A proline sits on a strand of our target, a DUF6968 domain-containing protein from Nocardia, with an arginine just upstream and helices nearby. We approach this site with a helical minibinder of 75 residues.

Target sequence: MTSIDLNDYGEFGDPIATRELISGETGGPVVVDIGAPRPHPAGWVCPYRITGIGSEPITRGVPGVDSMQALQDAVLIVGDVLASTGHPVTFHGGEPGLRRLSDR

Starting binder: SKADRKIDLLLRKAKILYVEFDAAYDKGDKKKMKKVLKSLKKVLKQVKKIDTDDEYKKKAENVIAFLIEYAEANQ

Modelled complex:
């Protein structure tokens, strides 16, 4: 039986979008990168990467029915992931400006 | 369509559960991991019950099935 990992999307590649945040704990950078959506057996997978919260980047593949949905949901899921870590971040001294998939 | 809107909301719920699963995994919270997996399976059942035959439903089922496989592989 084959097990397919959503993080098995190949290389992250050059990010297609980036947001630089500031950690409220360290004053250092927290960088959010969105990778290009790509085909995957789930349909499409859009990887994201968050660097600067721990010793290792947080990286995951977000699936979607098409490339647009995968991309859109990857951006929103970054918001949920940042919230779940409890790590305070700012964008130019204010809110990080990242909506969440769970947002009502 | 109304069917597609319901599918879209269920897909959103499944992807929120995906985030919750990863958070539980990082904490070693095995009870939460099992609860989230059960919820993912319930979401798939809900999608399957929607009375439509369009491609969006089939693609949504496939996405959720992969989320379930991911969660099962990391129990």
């Amino acid at each position: 039986m084959t097990s397919i990992d959503l993080n098995d999307y190949g290389e992250f590649g050059d990010p297609i979008a980036t947001r630089e945040l500031i950690s409220g704990e360290t004053g250092g950078p927290v960088v959010v990168d969105i990778g290009a959506p790509r085909p995957h057996p789930a349909g499409w997978v859009c990887p994201y990467r968050i660097t600067g919260i721990g010793s290792e980047p947080i990286t995951r593949g977000v699936p979607g029915v098409d490339s647009m949905q995968a991309l859109q949901d990857a951006v929103l899921i970054v918001g949920d992931v940042l919230a779940s870590t409890g790590h305070p971040v700012t964008f130019h001294g204010g809110e990080p400006g990242l909506r969440r998939l769970s947002d009502r | 369509s109304k069917a597609d809107r319901k599918i879209d909301l269920l897909l959103r719920k499944a992807k929120i559960l995906y985030v919750e699963f990863d958070a539980a995994y990082d904490k070693g919270d095995k009870k939460k991991m099992k609860k989230v997996l059960k919820s993912l399976k319930k979401v798939l059942k809900q999608v399957k019950k929607i009375d439509t035959d369009d491609e969006y439903k089939k693609k949504a089922e496939n996405v959720i099935a992969f989320l379930i496989e991911y969660a099962e592989a990391n129990q």

Every structure and binding effect here is computed and would need confirming by experiment. Each round makes substitutions in the baseline, the best binder so far. The binder's first and third helices face the site, including that proline, P63.

We begin with L11->E, R12->L and K15->F. L11 grazes the target, R12 leans on its L101, and K15 forms a salt bridge with its D73 and hydrogen bonds with Q69 and the P63 backbone. Upon these substitutions, the complex is predicted to form far less readily. No reliable pose emerges, plausibly because phenylalanine cannot make the lysine's polar links.

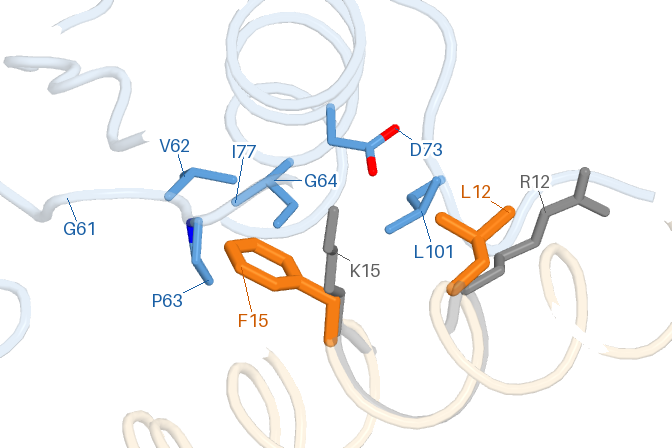
K15->F and R12->L, overlaid on the earlier pose near target P63, D73 and L101, with old side chains gray, new ones orange and target residues blue. Only one of the repeated predictions is pictured each time, with dashes for its possible hydrogen bonds; the text counts only contacts that most of the models share.

Round two tries R12->D and I16->L, where both old residues touch the target's L101 and I16 also meets S102. Carrying this pair, the modelled complex appears more stable than the baseline. D12 forms a salt bridge with target R104, and L16 extends its contacts to D80. Pairing opposite charges may outweigh D12's closeness to the target's acidic D73 and the loss of K15's bond to Q69. Both substitutions carry forward.

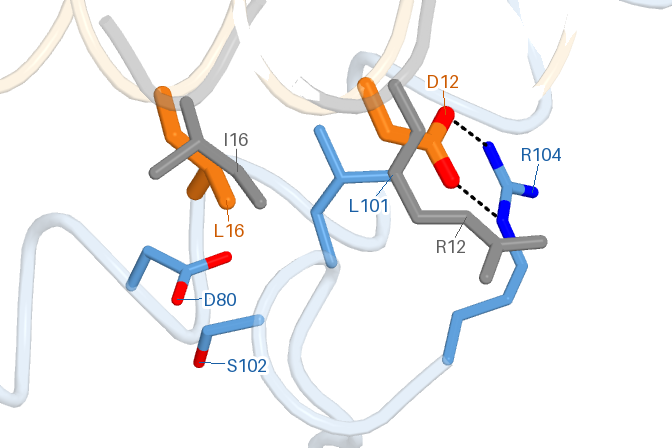
I16->L and R12->D beside target D80, L101, S102 and R104.

Next come L16->I, Y18->Q and Y56->L. L16 lies against the target's D80, L101 and S102, Y18 hydrogen-bonds to its G61 backbone, and Y56 touches its V65 and bonds to Q69. Due to these changes, the predicted interaction is badly undermined. I16 keeps the same neighbors, Q18 moves to target L6, and L56 retains only V65. Losing the aromatic ring and hydroxyl at 56 may contribute.

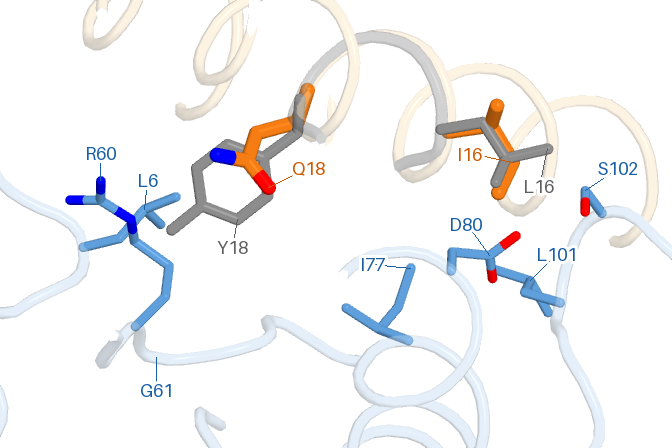
L16->I and Y18->Q near target L6, G61, D80 and L101.

Round four combines D12->Y, K59->I and F66->I. On the target, D12 pairs with R104, K59 rests against V65, and F66 covers I4 and the H40 to A42 loop. This set likely disfavors complex formation strongly. No dependable pose remains, so contacts cannot tell us which change matters.

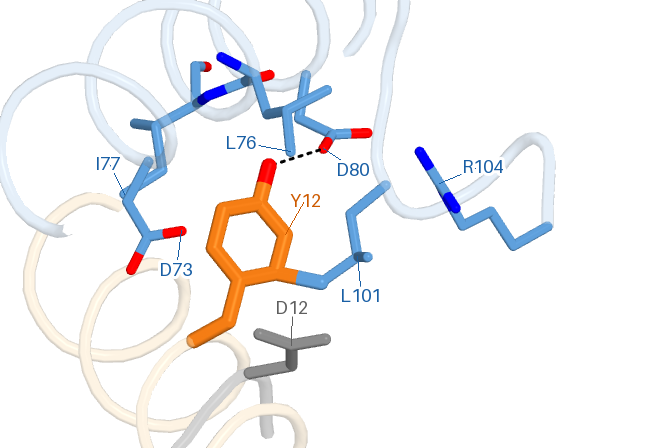
D12->Y near target D73, L101 and R104.

Now take D12->E, Y56->R and E69->V. D12 and Y56 hold the target's R104 and Q69 respectively, while the binder's E69 brushes target S3 and I4. When these are introduced, predicted binding declines sharply. E12 preserves the salt bridge, but neither R56 nor V69 stays in contact. Suspicion falls on the lost tyrosine, which suits a spot offering both a greasy valine and a polar glutamine.

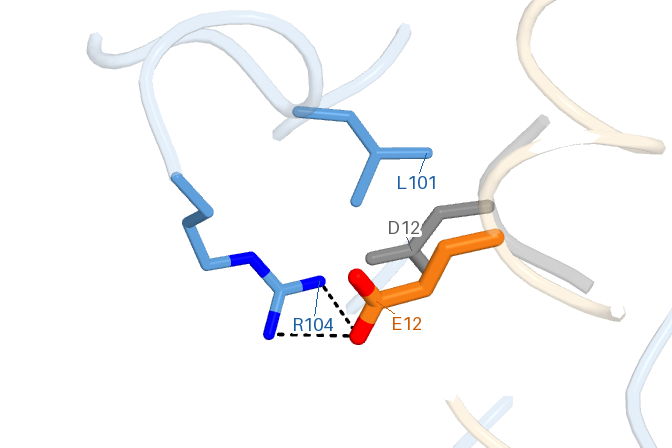
D12->E beside target L101 and R104.

Round six brings D22->E, N62->L and F66->V. D22 forms a salt bridge with target R60, N62 bonds to the target backbone at P41 and A42, and F66 covers that same loop. Upon this change, the modelled complex forms much less readily. E22 keeps the bridge and L62 touches A42 without the bonds. V66 reaches target I4, L6 and A42 but leaves H40 and P41, so it may be too short for the loop.

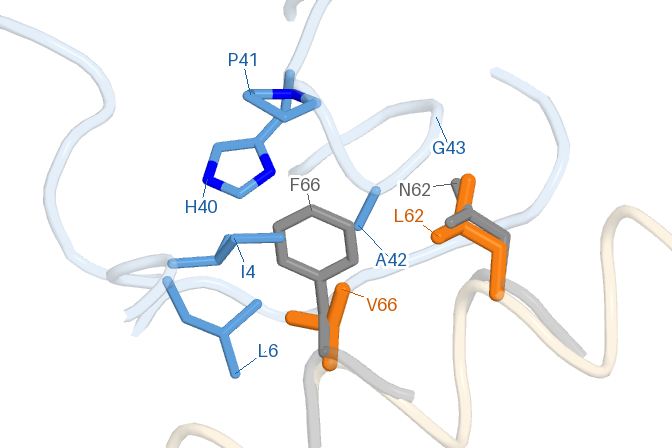
F66->V and N62->L near target I4, L6 and the H40 to G43 loop.

Then we have L11->F, D22->N and Y70->W. L11 skims the target's V65 and Q69, while D22 and Y70 both engage its R60. Carrying these, the computed complex appears far less stable than the baseline. F11 settles against V65 and Q69, and W70 turns to target D5. Neutral N22 cannot form the salt bridge, a plausible cost even though binder D26 now pairs with R60.

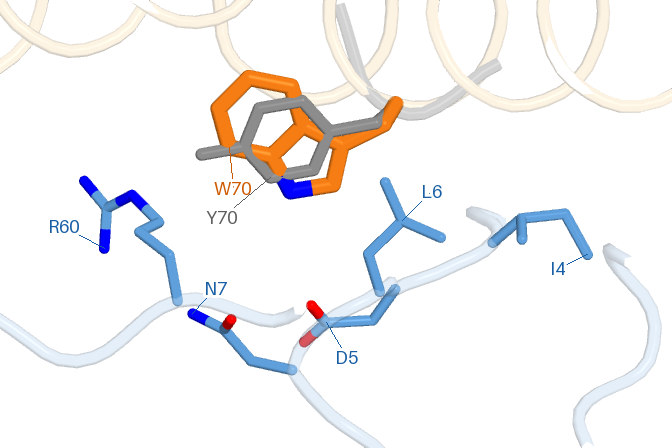
Y70->W near target D5, L6, N7 and R60.

Round eight tests K15->H, Y56->S and F66->M, replacing the binder's partners for target D73, Q69 and the H40 loop, respectively. Due to these substitutions, the predicted interaction is severely undermined. We get no trustworthy pose. Histidine is shorter than lysine and mostly uncharged, and serine lacks tyrosine's reach, so several anchors may fail together.

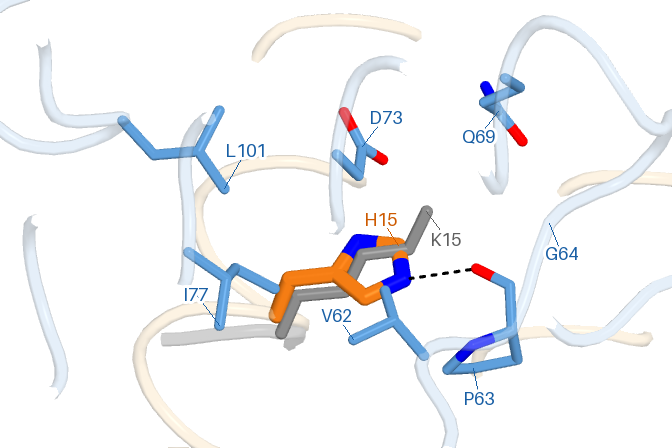
K15->H near target P63, Q69 and D73.

Next are L11->Q, F66->L and L67->I. L11 sits at the interface edge, F66 spans the target's I4 and H40 loop, and L67 touches its L6 and P63. Together they likely favor complex formation. Q11 stays peripheral, L66 meets target L6, H40 and A42, and I67 keeps P63. Leucine may fit this surface more snugly, enough to offset N62 losing its backbone bonds, though no substitution is tested alone. All three join the baseline.

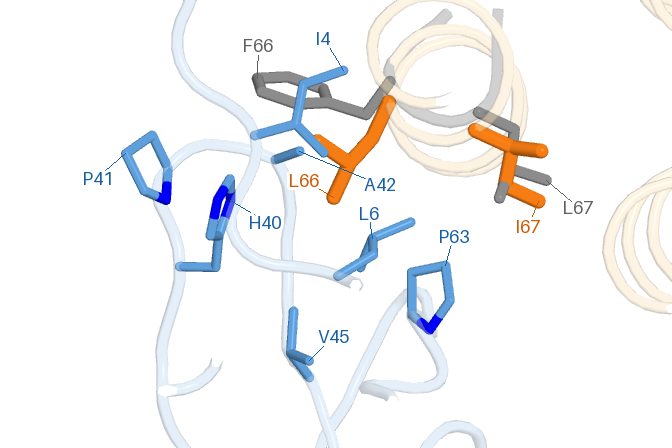
F66->L and L67->I near target L6, H40, A42 and P63.

Round ten introduces D22->M, E69->Q and A71->L. D22 pairs with target R60, E69 grazes target T2, and A71 makes no lasting contact. When these enter the baseline, predicted binding declines steeply. Q69 of the binder stays marginal and L71 stays clear. M22 touches R60 without a charge to offer, and Y70 loses its bond there too, which may leave the arginine poorly satisfied.

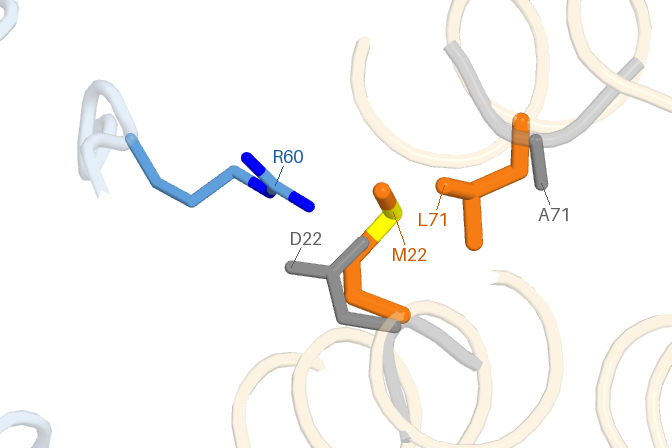
D22->M and A71->L, with target R60.

Now consider D22->A, L66->V and I67->V, at residues that meet the target's R60, its L6, H40 and A42, and its P63, respectively. Upon these substitutions, the complex is expected to form less readily. A22 and V67 hardly reach the target, and V66 keeps only A42. Smaller side chains probably leave gaps, which N62's restored backbone bonds do not make up for.

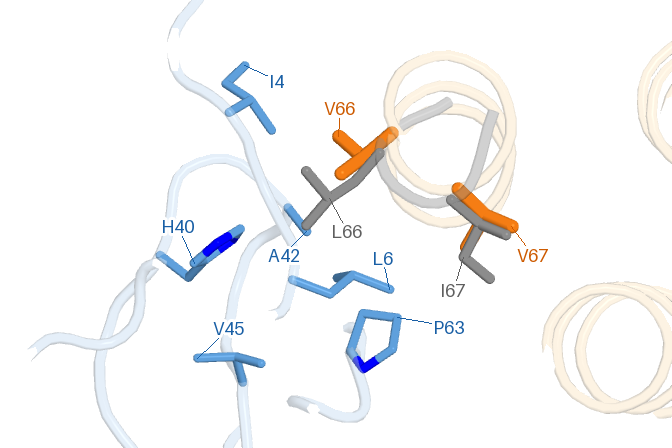
L66->V and I67->V near target L6, H40, A42 and P63.

Round twelve tries D12->Y, V19->S and Y70->W. D12 pairs with target R104, V19 nestles against target I77 and V81, and Y70 touches target L6 and N7 and bonds to R60. Carrying these, the modelled complex appears less stable than the baseline. Y12 trades the salt bridge for backbone bonds at L101 and R104, and W70 touches L6 and R60 and bonds to N7. Small, polar S19 abandons the hydrophobic pair, a likely cost.

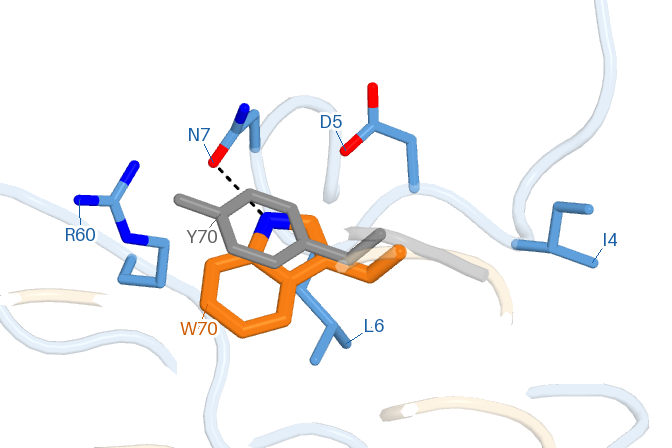
Y70->W beside target L6, N7 and R60.

We turn to Y18->F, V19->T and N62->S. On the target, Y18 meets L6 and the G61 backbone, V19 meets I77 and V81, and N62 meets A42. Due to this trio, the predicted interaction is greatly undermined. F18 touches L6 and R60, S62 keeps A42, and T19 loses V81. A hydroxyl may again suit that greasy patch poorly, but these modest shifts hardly explain so large a drop.

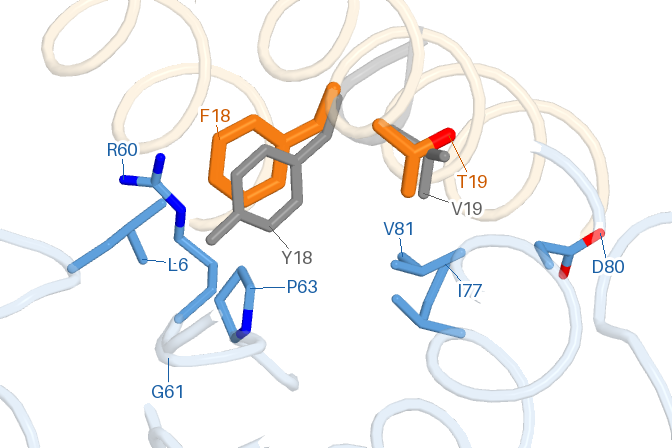
Y18->F and V19->T near target L6, R60, I77 and V81.

Round fourteen combines D12->F, K59->I and Y70->F, at the binder's contacts with target R104, with V65, and with L6, N7 and R60. The combination likely disfavors complex formation heavily. No credible pose appears. Round four also lost its pose with an aromatic at 12 and K59->I, but Y12 held one in round twelve, so I59 is a suspect.

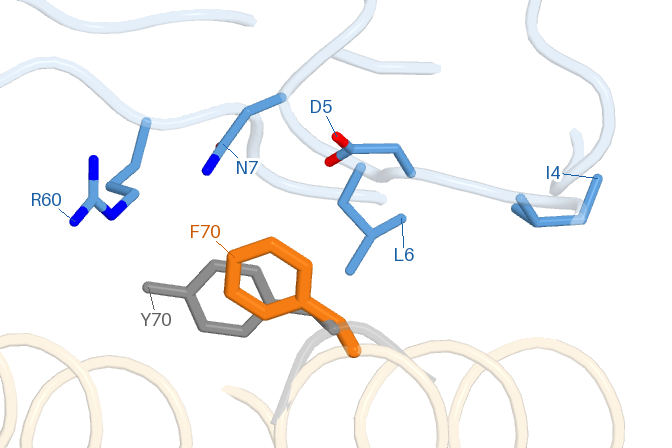
Y70->F near target L6, N7 and R60.

Next come Y18->M, K49->D and Y70->V. Both tyrosines touch the target's L6, with Y18 bonding to its G61 and Y70 to its R60, while K49 lies away from the interface on the second helix. When these are introduced, predicted binding improves. M18 lies against R60, V70 keeps L6, and D49 makes no steady contact. Those hydrogen bonds seem dispensable, and slimmer nonpolar side chains may fit better. All three carry forward.

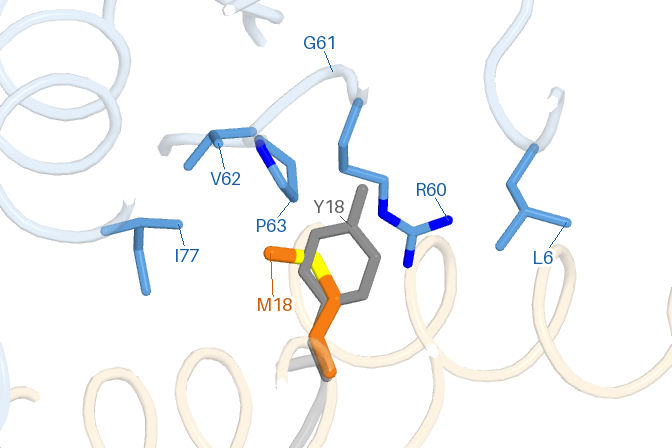
Y18->M near target L6, R60, G61 and P63.

Round sixteen tries Y56->W and V63->W. Y56 holds the target's V65 and Q69, and the binder's V63 sits against target P63, G64 and V65. Upon these substitutions, the complex is predicted to form far less readily. No convincing pose survives, perhaps because tryptophan is too bulky against that stretch of backbone.

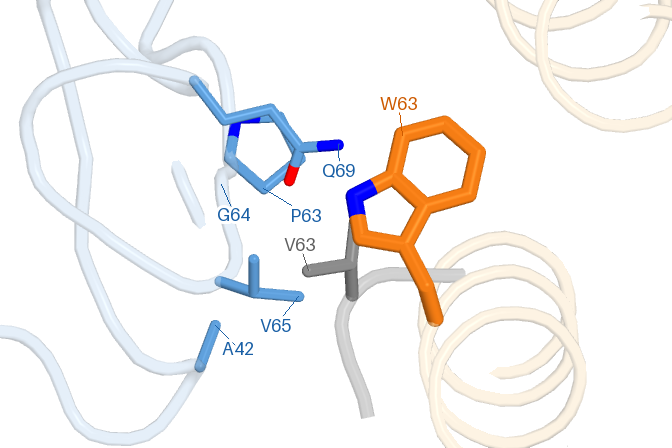
V63->W near target P63, G64 and V65.

Our best design is therefore the one from round fifteen, predicted to bind far better than the start, with a confidently modelled interface. It carries L11->Q, R12->D, I16->L, Y18->M, K49->D, F66->L, L67->I and Y70->V.

Final binder: SKADRKIDLLQDKAKLLMVEFDAAYDKGDKKKMKKVLKSLKKVLKQVKDIDTDDEYKKKAENVIALIIEVAEANQ

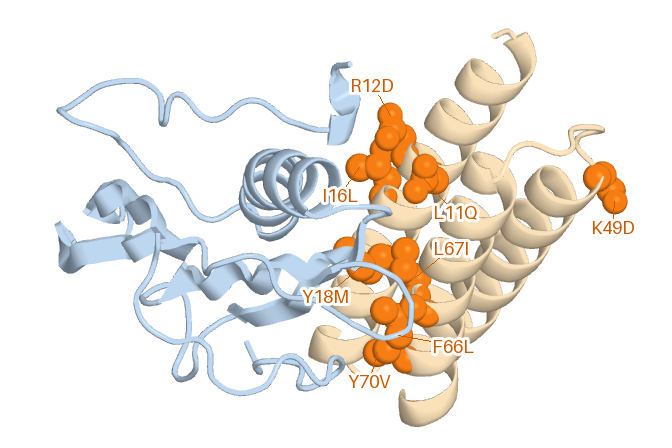
The final complex, with the target pale blue, the binder pale orange and side chains that differ from the start as orange spheres.

So what does this target want? Substitutions always came in groups, so single positions remain inferences. On the binder's first helix, the predictions favor complementary charges: aspartate at 12 for target R104, lysine at 15 for D73, and aspartate at 22 for R60. Between them, they favor nonpolar side chains, with L16 against target L101, M18 against R60, and V19 against I77 and V81.

On the third helix, they favor Y56 and K59 beside target V65, with the tyrosine bonding to Q69. Moderate aliphatic side chains do the rest: V63 and I67 at the target's proline, L66 at its H40 and A42, and V70 at its L6. The predictions argue against removing the charge at 15 or 22, putting a polar residue at 19, replacing Y56, shrinking 66 to valine, or crowding 63 with tryptophan.